Client: My target is a single-stranded DNA-binding protein from Crocinitomicaceae: MRIQQMNHVNLIGQMSSEPTFVEAGGKKIARFSLSTKETYLDEEGNTKDTKNWHSITAWGRWVPILEQLGTKGQALAIEGRLKSRFYNTNGKRQSFTEIEINDLVIL

The starting design is an 81-residue minibinder: GSSGISEAQKMLLKLTIELLKAGELTMDKAIEAFEKFVKENLGDDDSEEAKAFRKILLKDFITYVDLAKEDPEFREWAKNQ

The predicted pose of the binder on its target:
């Protein structure tokens, strides 16, 4: 099978929460919220702004970097992918959607 | 979810907004509300997987509470999720 598939997210925004750290399955992960401001023209041609908040997950080499340098308000550029975590509770399969980073640049 | 927000995260955003509207957006009230949410929606599963999930949800919920206290734009965004 030769079909090329893609899962790629690029965001430039601000860290909107302090990073938190969780150990699960022998792996330490960092989580934080990243806000992005998006500008568009409405039907009347007026400039409008909207903001979005994204859940970001990082692990491996990014954890100590975020422990040392991560702070609310920090401008970041990230490259990563959408990822669903699954877990079973009460006989149901629950999902948790996050953006897992591949690369991070402090701006 | 259709916006990249999981169903559990949407429920936590809704809970955050409910606390805000009730004038109860304090950490003590938020922890009480989270414990009730867990009991009502996640049950008594003591597996390590369930414990890890609840820990992540709690930290995400605390983030939402703090954002809702500080940022009117976040409050409006959260209402629409």
């Amino acid at each position: 099978m030769r079909i090329q598939q893609m899962n790629h997210v690029n965001l430039i925004g601000q860290m909107s929460s302090e990073p938190t750290f969780v150990e699960a399955g022998g792996k330490k992960i960092a989580r934080f919220s990243l806000s992005t401001k998006e500008t568009y023209l409405d039907e009347e041609g007026n400039t409008k702004d909207t903001k979005n908040w994204h859940s970001i997950t990082a692990w491996g080499r990014w954890v100590p970097i975020l422990e040392q340098l991560g702070t609310k308000g920090q401008a970041l550029a990230i490259e990563g992918r959408l990822k669903s975590r699954f877990y079973n509770t009460n006989g149901k399969r629950q999902s948790f959607t996050e953006i897992e980073i591949n690369d991070l640049v402090i701006l | 979810g259709s916006s990249g927000i999981s169903e559990a995260q949407k429920m936590l955003l809704k809970l955050t907004i409910e606390l805000l509207k009730a004038g109860e957006l304090t950490m003590d009230k938020a922890i009480e509300a989270f414990e009730k949410f867990v009991k009502e929606n996640l049950g008594d599963d003591d597996s390590e997987e369930a414990k890890a999930f609840r820990k992540i949800l709690l930290k995400d919920f605390i983030t939402y509470v703090d954002l809702a206290k500080e940022d009117p734009e976040f409050r409006e965004w959260a209402k629409n999720q």

How does it sit?

Consultant: Its third helix lies across the target's strands, with binder Phe53 against target Tyr87 and Phe96, and binder Asp60 and Glu70 pairing with target Arg31 and Lys72. Helix 1 also reaches target Phe96, while helix 4 covers target Trp53. All structures and binding effects here are computed and would need experimental confirmation.

Client: What does p.Ala52Ile do in the binder?

Consultant: It is predicted to boost binding. In helix 3, alanine touches only target Ala24; isoleucine also reaches Tyr87, probably because its larger nonpolar side chain spans the gap. This mutant becomes the running best.

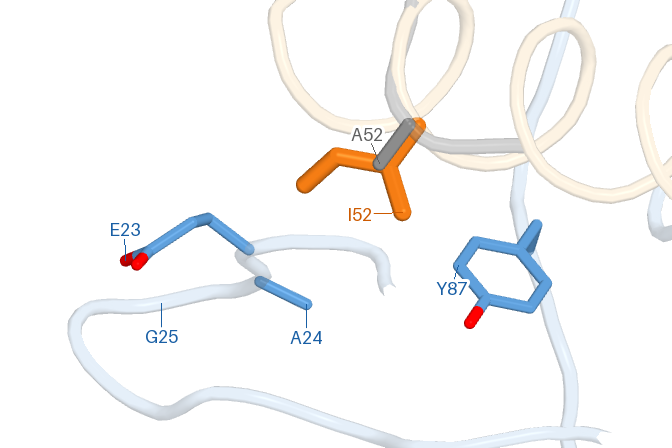
Binder p.Ala52Ile near target Ala24 and Tyr87, with the old side chain gray, the new one orange and target residues blue. In every panel, a dashed line is a polar contact in that particular model; the text follows the consensus of the predictions, so the two can differ.

Client: And p.Leu67Ile, further along that helix?

Consultant: The substitution is predicted to stabilize the complex, and it carries forward. Leucine rests on target Ser16, whereas isoleucine covers Ser17 too. Branching nearer the backbone may fit this loop better.

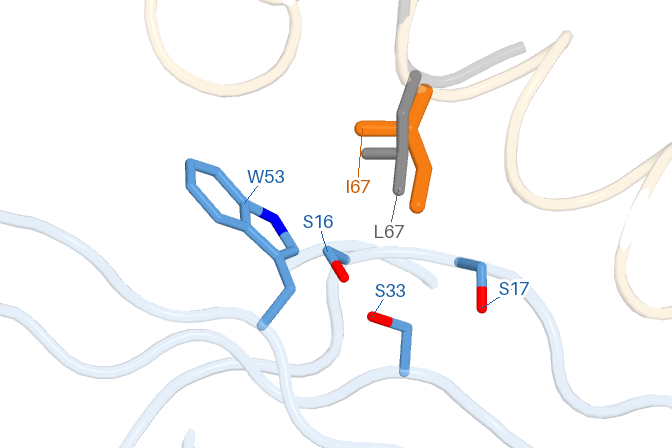
Binder p.Leu67Ile beside target Ser16 and Ser17.

Client: What about p.Lys59Ser?

Consultant: It is predicted to be neutral, so the running best stands. Lysine lies along target Thr20, Phe21 and Val22; serine instead hydrogen-bonds to Thr20, and binder Ile56 loses Val22. The new bond may offset the lost packing.

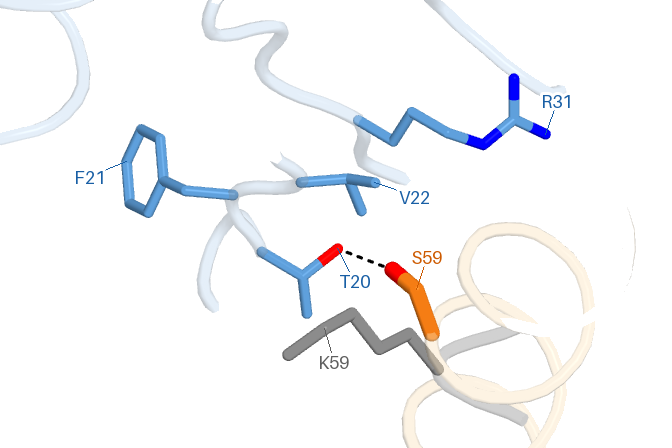
Binder p.Lys59Ser with target Thr20, Phe21 and Val22.

Client: How does p.Ser6Thr fare, in the N-terminal loop?

Consultant: This mutant is predicted to diminish binding and is set aside. Serine hydrogen-bonds to the target's Ser95 backbone and touches Phe96, but threonine makes no lasting contact. Its extra methyl may prevent that close approach.

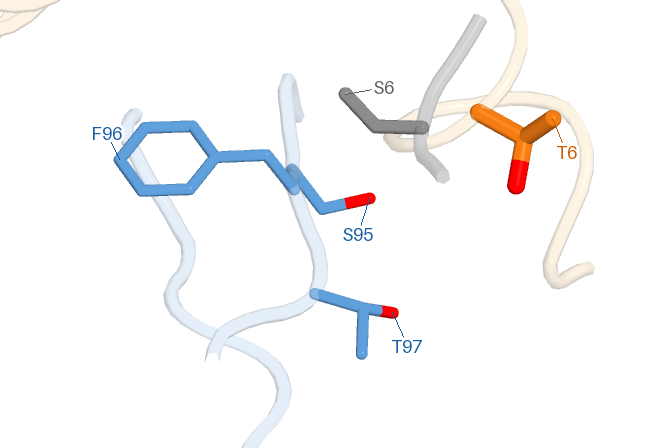
Binder p.Ser6Thr near target Ser95 and Phe96.

Client: Suppose we combine p.Asp45Arg, p.Ile52Asp and p.Arg54Tyr.

Consultant: They are predicted to destabilize the complex severely, with no reliable binding arrangement emerging. In the running best, loop residue Asp45 meets target Thr89 and Asn90, Ile52 sits against Ala24 and Tyr87, and Arg54 grazes Thr89. A charge at nonpolar position 52 is a plausible culprit, but no substitution is isolated.

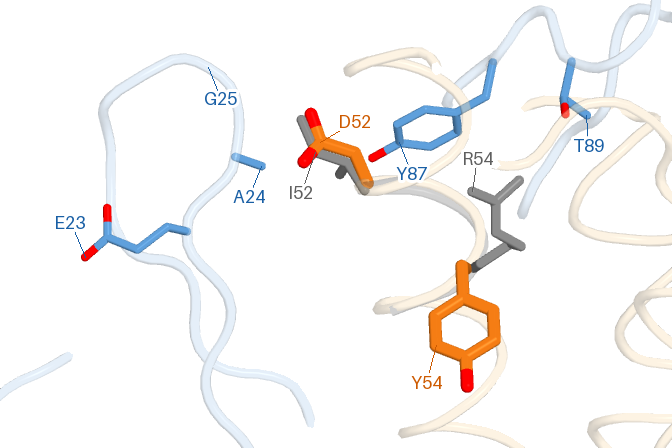
Binder p.Ile52Asp and p.Arg54Tyr, overlaid on the earlier design's pose, near target Ala24, Tyr87 and Thr89.

Client: What happens with p.Gly4Asn?

Consultant: Binding is predicted to stay about the same, and glycine remains. Asparagine rests on target Thr97, which glycine only brushes, but this loop contact seems to add little.

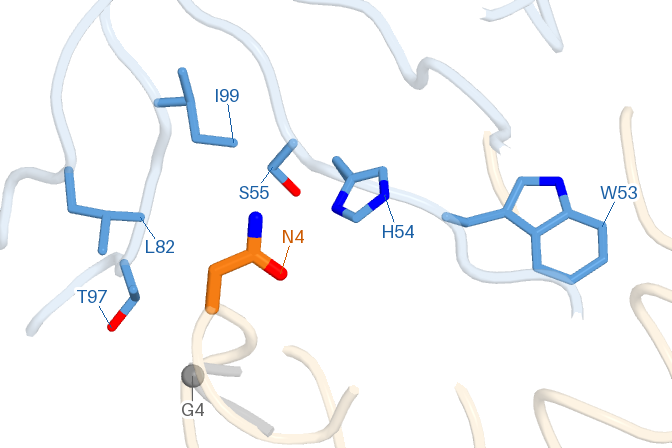
Binder p.Gly4Asn beside target Thr97.

Client: And p.Ala50Gly with p.Glu70Gln and p.Glu73Gln?

Consultant: That mutant is predicted to be strongly deleterious, and its placement on the target is uncertain. Ala50 normally touches target Thr89, while Glu70 and Glu73 form salt bridges with target Lys72 and Lys51. Glutamine removes those charges and glycine may loosen helix 3; their shares cannot be separated.

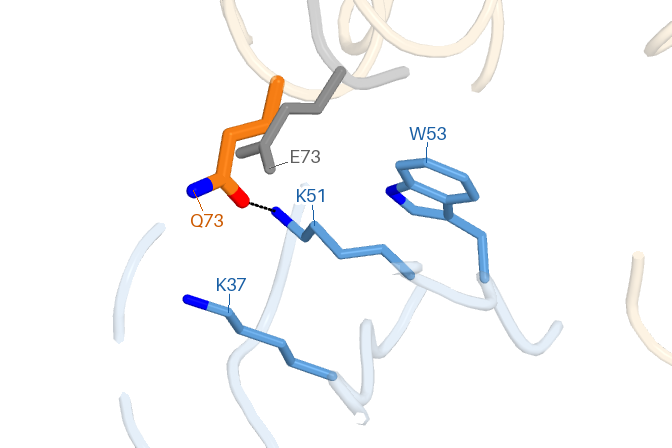
Binder p.Glu73Gln near target Lys51 and Trp53.

Client: What about p.Ile56Leu, p.Lys59Ser and p.Asp60Glu together?

Consultant: They are predicted to boost binding, giving a new running best. Position 56 trades target Val22, Arg31, Tyr87 and Phe96 for Arg85. Ser59 hydrogen-bonds to target Thr20 and Arg31. Glu60 keeps the Arg31 salt bridge and, perhaps through its extra length, also reaches target Ser55 and Phe96. Ser59 alone looks neutral, but credit within this combination is unresolved.

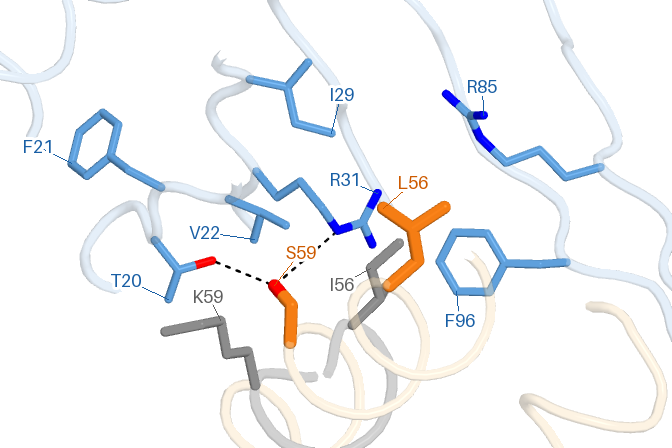
Binder p.Ile56Leu and p.Lys59Ser among target Thr20, Val22, Arg31 and Arg85.

Client: What does p.Glu60His do from there?

Consultant: It is predicted to diminish binding sharply, leaving no trustworthy model of the complex. Glutamate pairs with target Arg31, hydrogen-bonds to Ser55 and touches Phe96. A mostly uncharged ring presumably cannot replace that carboxylate, so Glu60 stays.

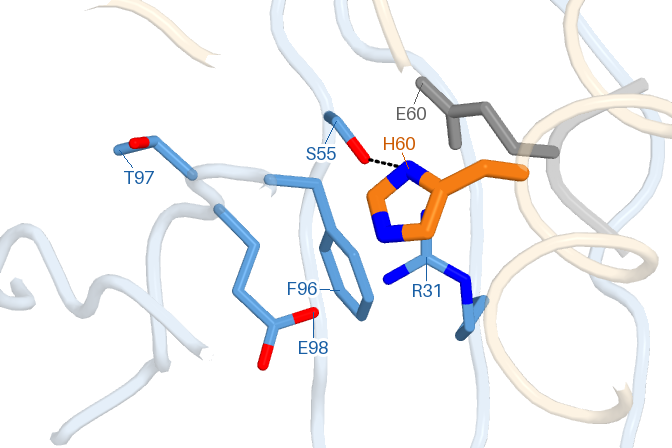
Binder p.Glu60His with target Arg31, Ser55 and Phe96.

Client: And p.Ala8Leu, in helix 1?

Consultant: The prediction is strongly deleterious, again without a dependable placement. Alanine only skims target Gln94 and Ser95, and those contacts don't explain so large a loss.

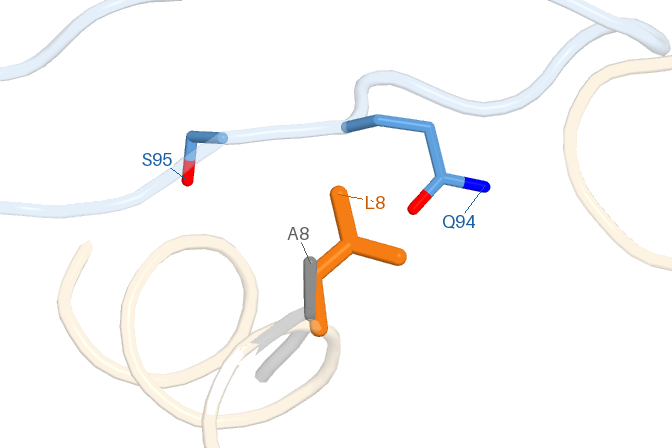
Binder p.Ala8Leu near target Gln94 and Ser95.

Client: How about its neighbor, with p.Gln9Arg?

Consultant: This is predicted to destabilize the complex, so glutamine stays. Arginine still touches target Phe96, but exchanges a hydrogen bond to the Thr97 backbone for bonds to Ser55 and the Trp53 backbone. Binder Ser6 shifts to backbone pairing and loses its packing on target Ser95 and Phe96, suggesting the longer side chain displaces this region.

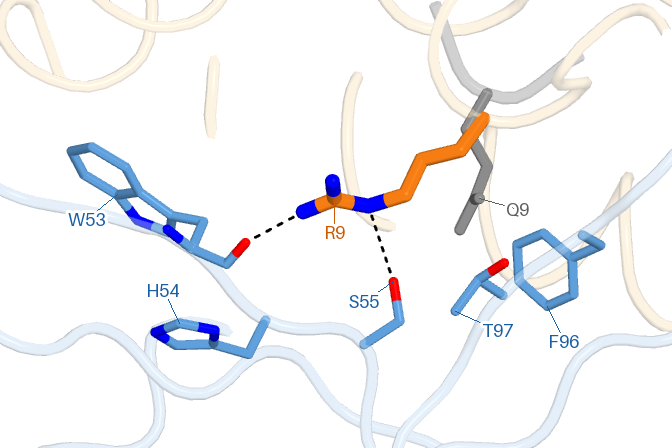
Binder p.Gln9Arg among target Trp53, Ser55, Phe96 and Thr97.

Client: What if p.Gly4Asn, p.Ala8Leu and p.Glu70Asp come together?

Consultant: The mutant is predicted to be neutral and is not adopted. Asn4 hardly meets target Thr97, Leu8 rests against Gln94, and Asp70 preserves the Lys72 salt bridge. Leucine evidently can fit at position 8, though why it does only in this company is unclear.

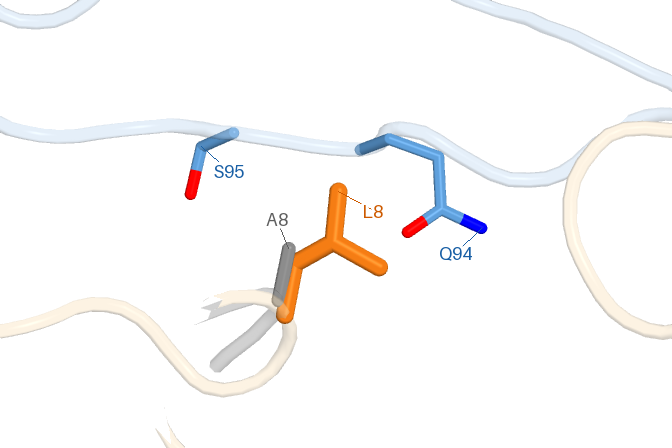
Binder p.Ala8Leu with target Gln94 and Ser95.

Client: And p.Glu70Leu by itself?

Consultant: It is predicted to diminish binding greatly. Leucine lies against target Lys72 and bonds to it through the backbone, but the salt bridge is gone, and a new one from binder Asp71 to target Lys51 apparently cannot compensate. With aspartate tolerated, negative charge seems to be what matters. Glu70 stays.

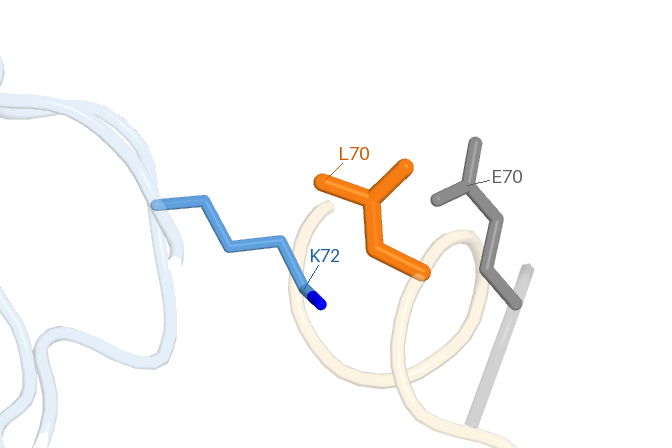
Binder p.Glu70Leu beside target Lys72.

Client: What do p.Lys21Glu, p.Arg54Lys and p.Thr63Ile do?

Consultant: Together they are predicted to be beneficial and become the running best. Positions 21 and 54 have no persistent target contact before or after. Thr63 grazes target Ser17, Thr20 and Ser33, whereas isoleucine settles against Arg31 and Phe32, although binder Ser59 loses its bond to Thr20. Added nonpolar packing is the likeliest explanation, but Ile63 is not isolated.

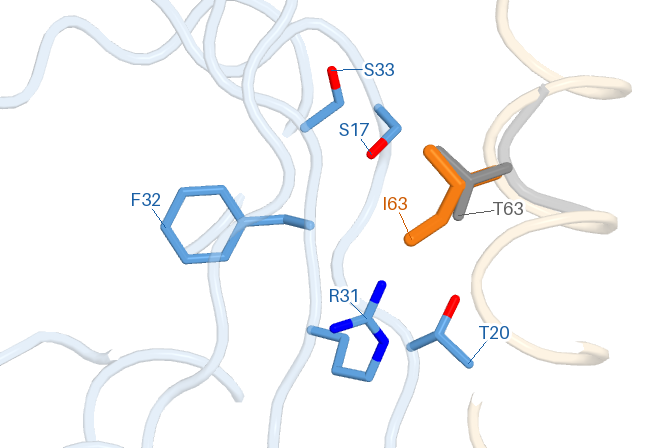
Binder p.Thr63Ile among target Ser17, Arg31, Phe32 and Ser33.

Client: How about p.Glu60Asp, p.Asp66Glu and p.Ile67Leu?

Consultant: These are predicted to destabilize the complex and are dropped. Asp60 keeps glutamate's partners, so length may not be essential for those contacts. Position 66 loses its faint touch on target Ser17 and Glu18, Leu67 swaps Ser17 for Trp53, and binder Ile63 loses Arg31. That fits the earlier preference for Ile67 without proving it responsible.

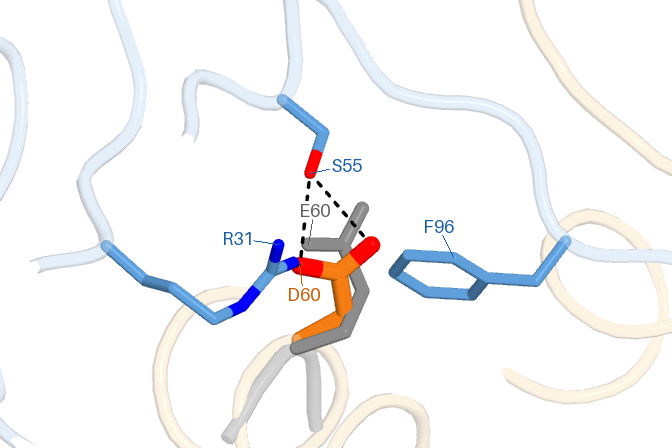
Binder p.Glu60Asp with target Arg31, Ser55 and Phe96.

Client: And p.Glu60Arg?

Consultant: It is predicted to be deleterious, so the running best holds. Arginine finds a salt bridge with target Glu98 and bonds to the target's Phe32 and Ile56 backbones, but puts positive charge beside Arg31. Repulsion in place of attraction probably outweighs those gains.

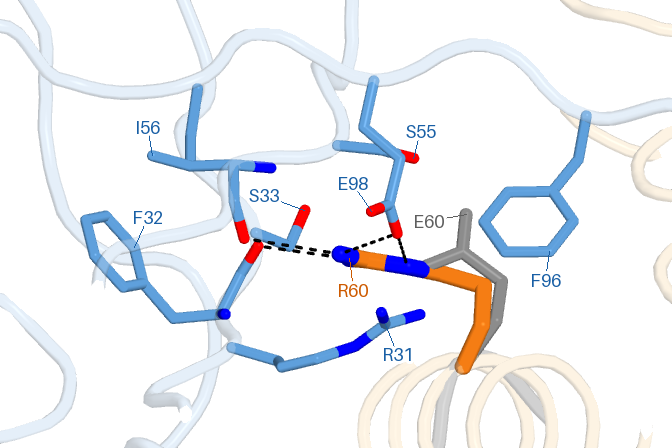
Binder p.Glu60Arg near target Arg31, Phe32, Ile56 and Glu98.

Client: Which design comes out best overall?

Consultant: The one carrying p.Lys21Glu, p.Ala52Ile, p.Arg54Lys, p.Ile56Leu, p.Lys59Ser, p.Asp60Glu, p.Thr63Ile and p.Leu67Ile. It is predicted to bind far better than the start, with a confidently modelled interface. Its sequence is: GSSGISEAQKMLLKLTIELLEAGELTMDKAIEAFEKFVKENLGDDDSEEAKIFKKLLLSEFIIYVDIAKEDPEFREWAKNQ

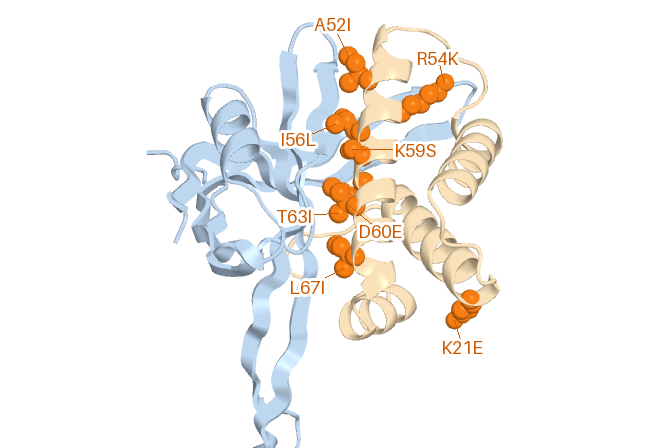
The final complex, with the target pale blue, the binder pale orange and side chains that differ from the start as orange spheres.

Client: So what does this target want from a binder?

Consultant: The predictions favor acidic side chains at binder positions 60 and 70, facing target Arg31 and Lys72, and possibly at 73, facing Lys51. They favor isoleucine at 52, against target Ala24, and at 67, against Ser16 and Ser17. Leu56, Ser59 and Ile63 are supported only in combinations. Small, polar Ser6 and the hydrogen-bonding Gln9 suit the target's strand from Ser95 to Thr97. Binder Phe53 on target Tyr87 and Phe96, and binder Phe74 and Trp77 on target Trp53, supply aromatic packing, though no mutant probes them.

The predictions argue against histidine or arginine at 60, losing the charge at 70, threonine at 6, arginine at 9, leucine at 8 on its own and, more tentatively, a charge at 52.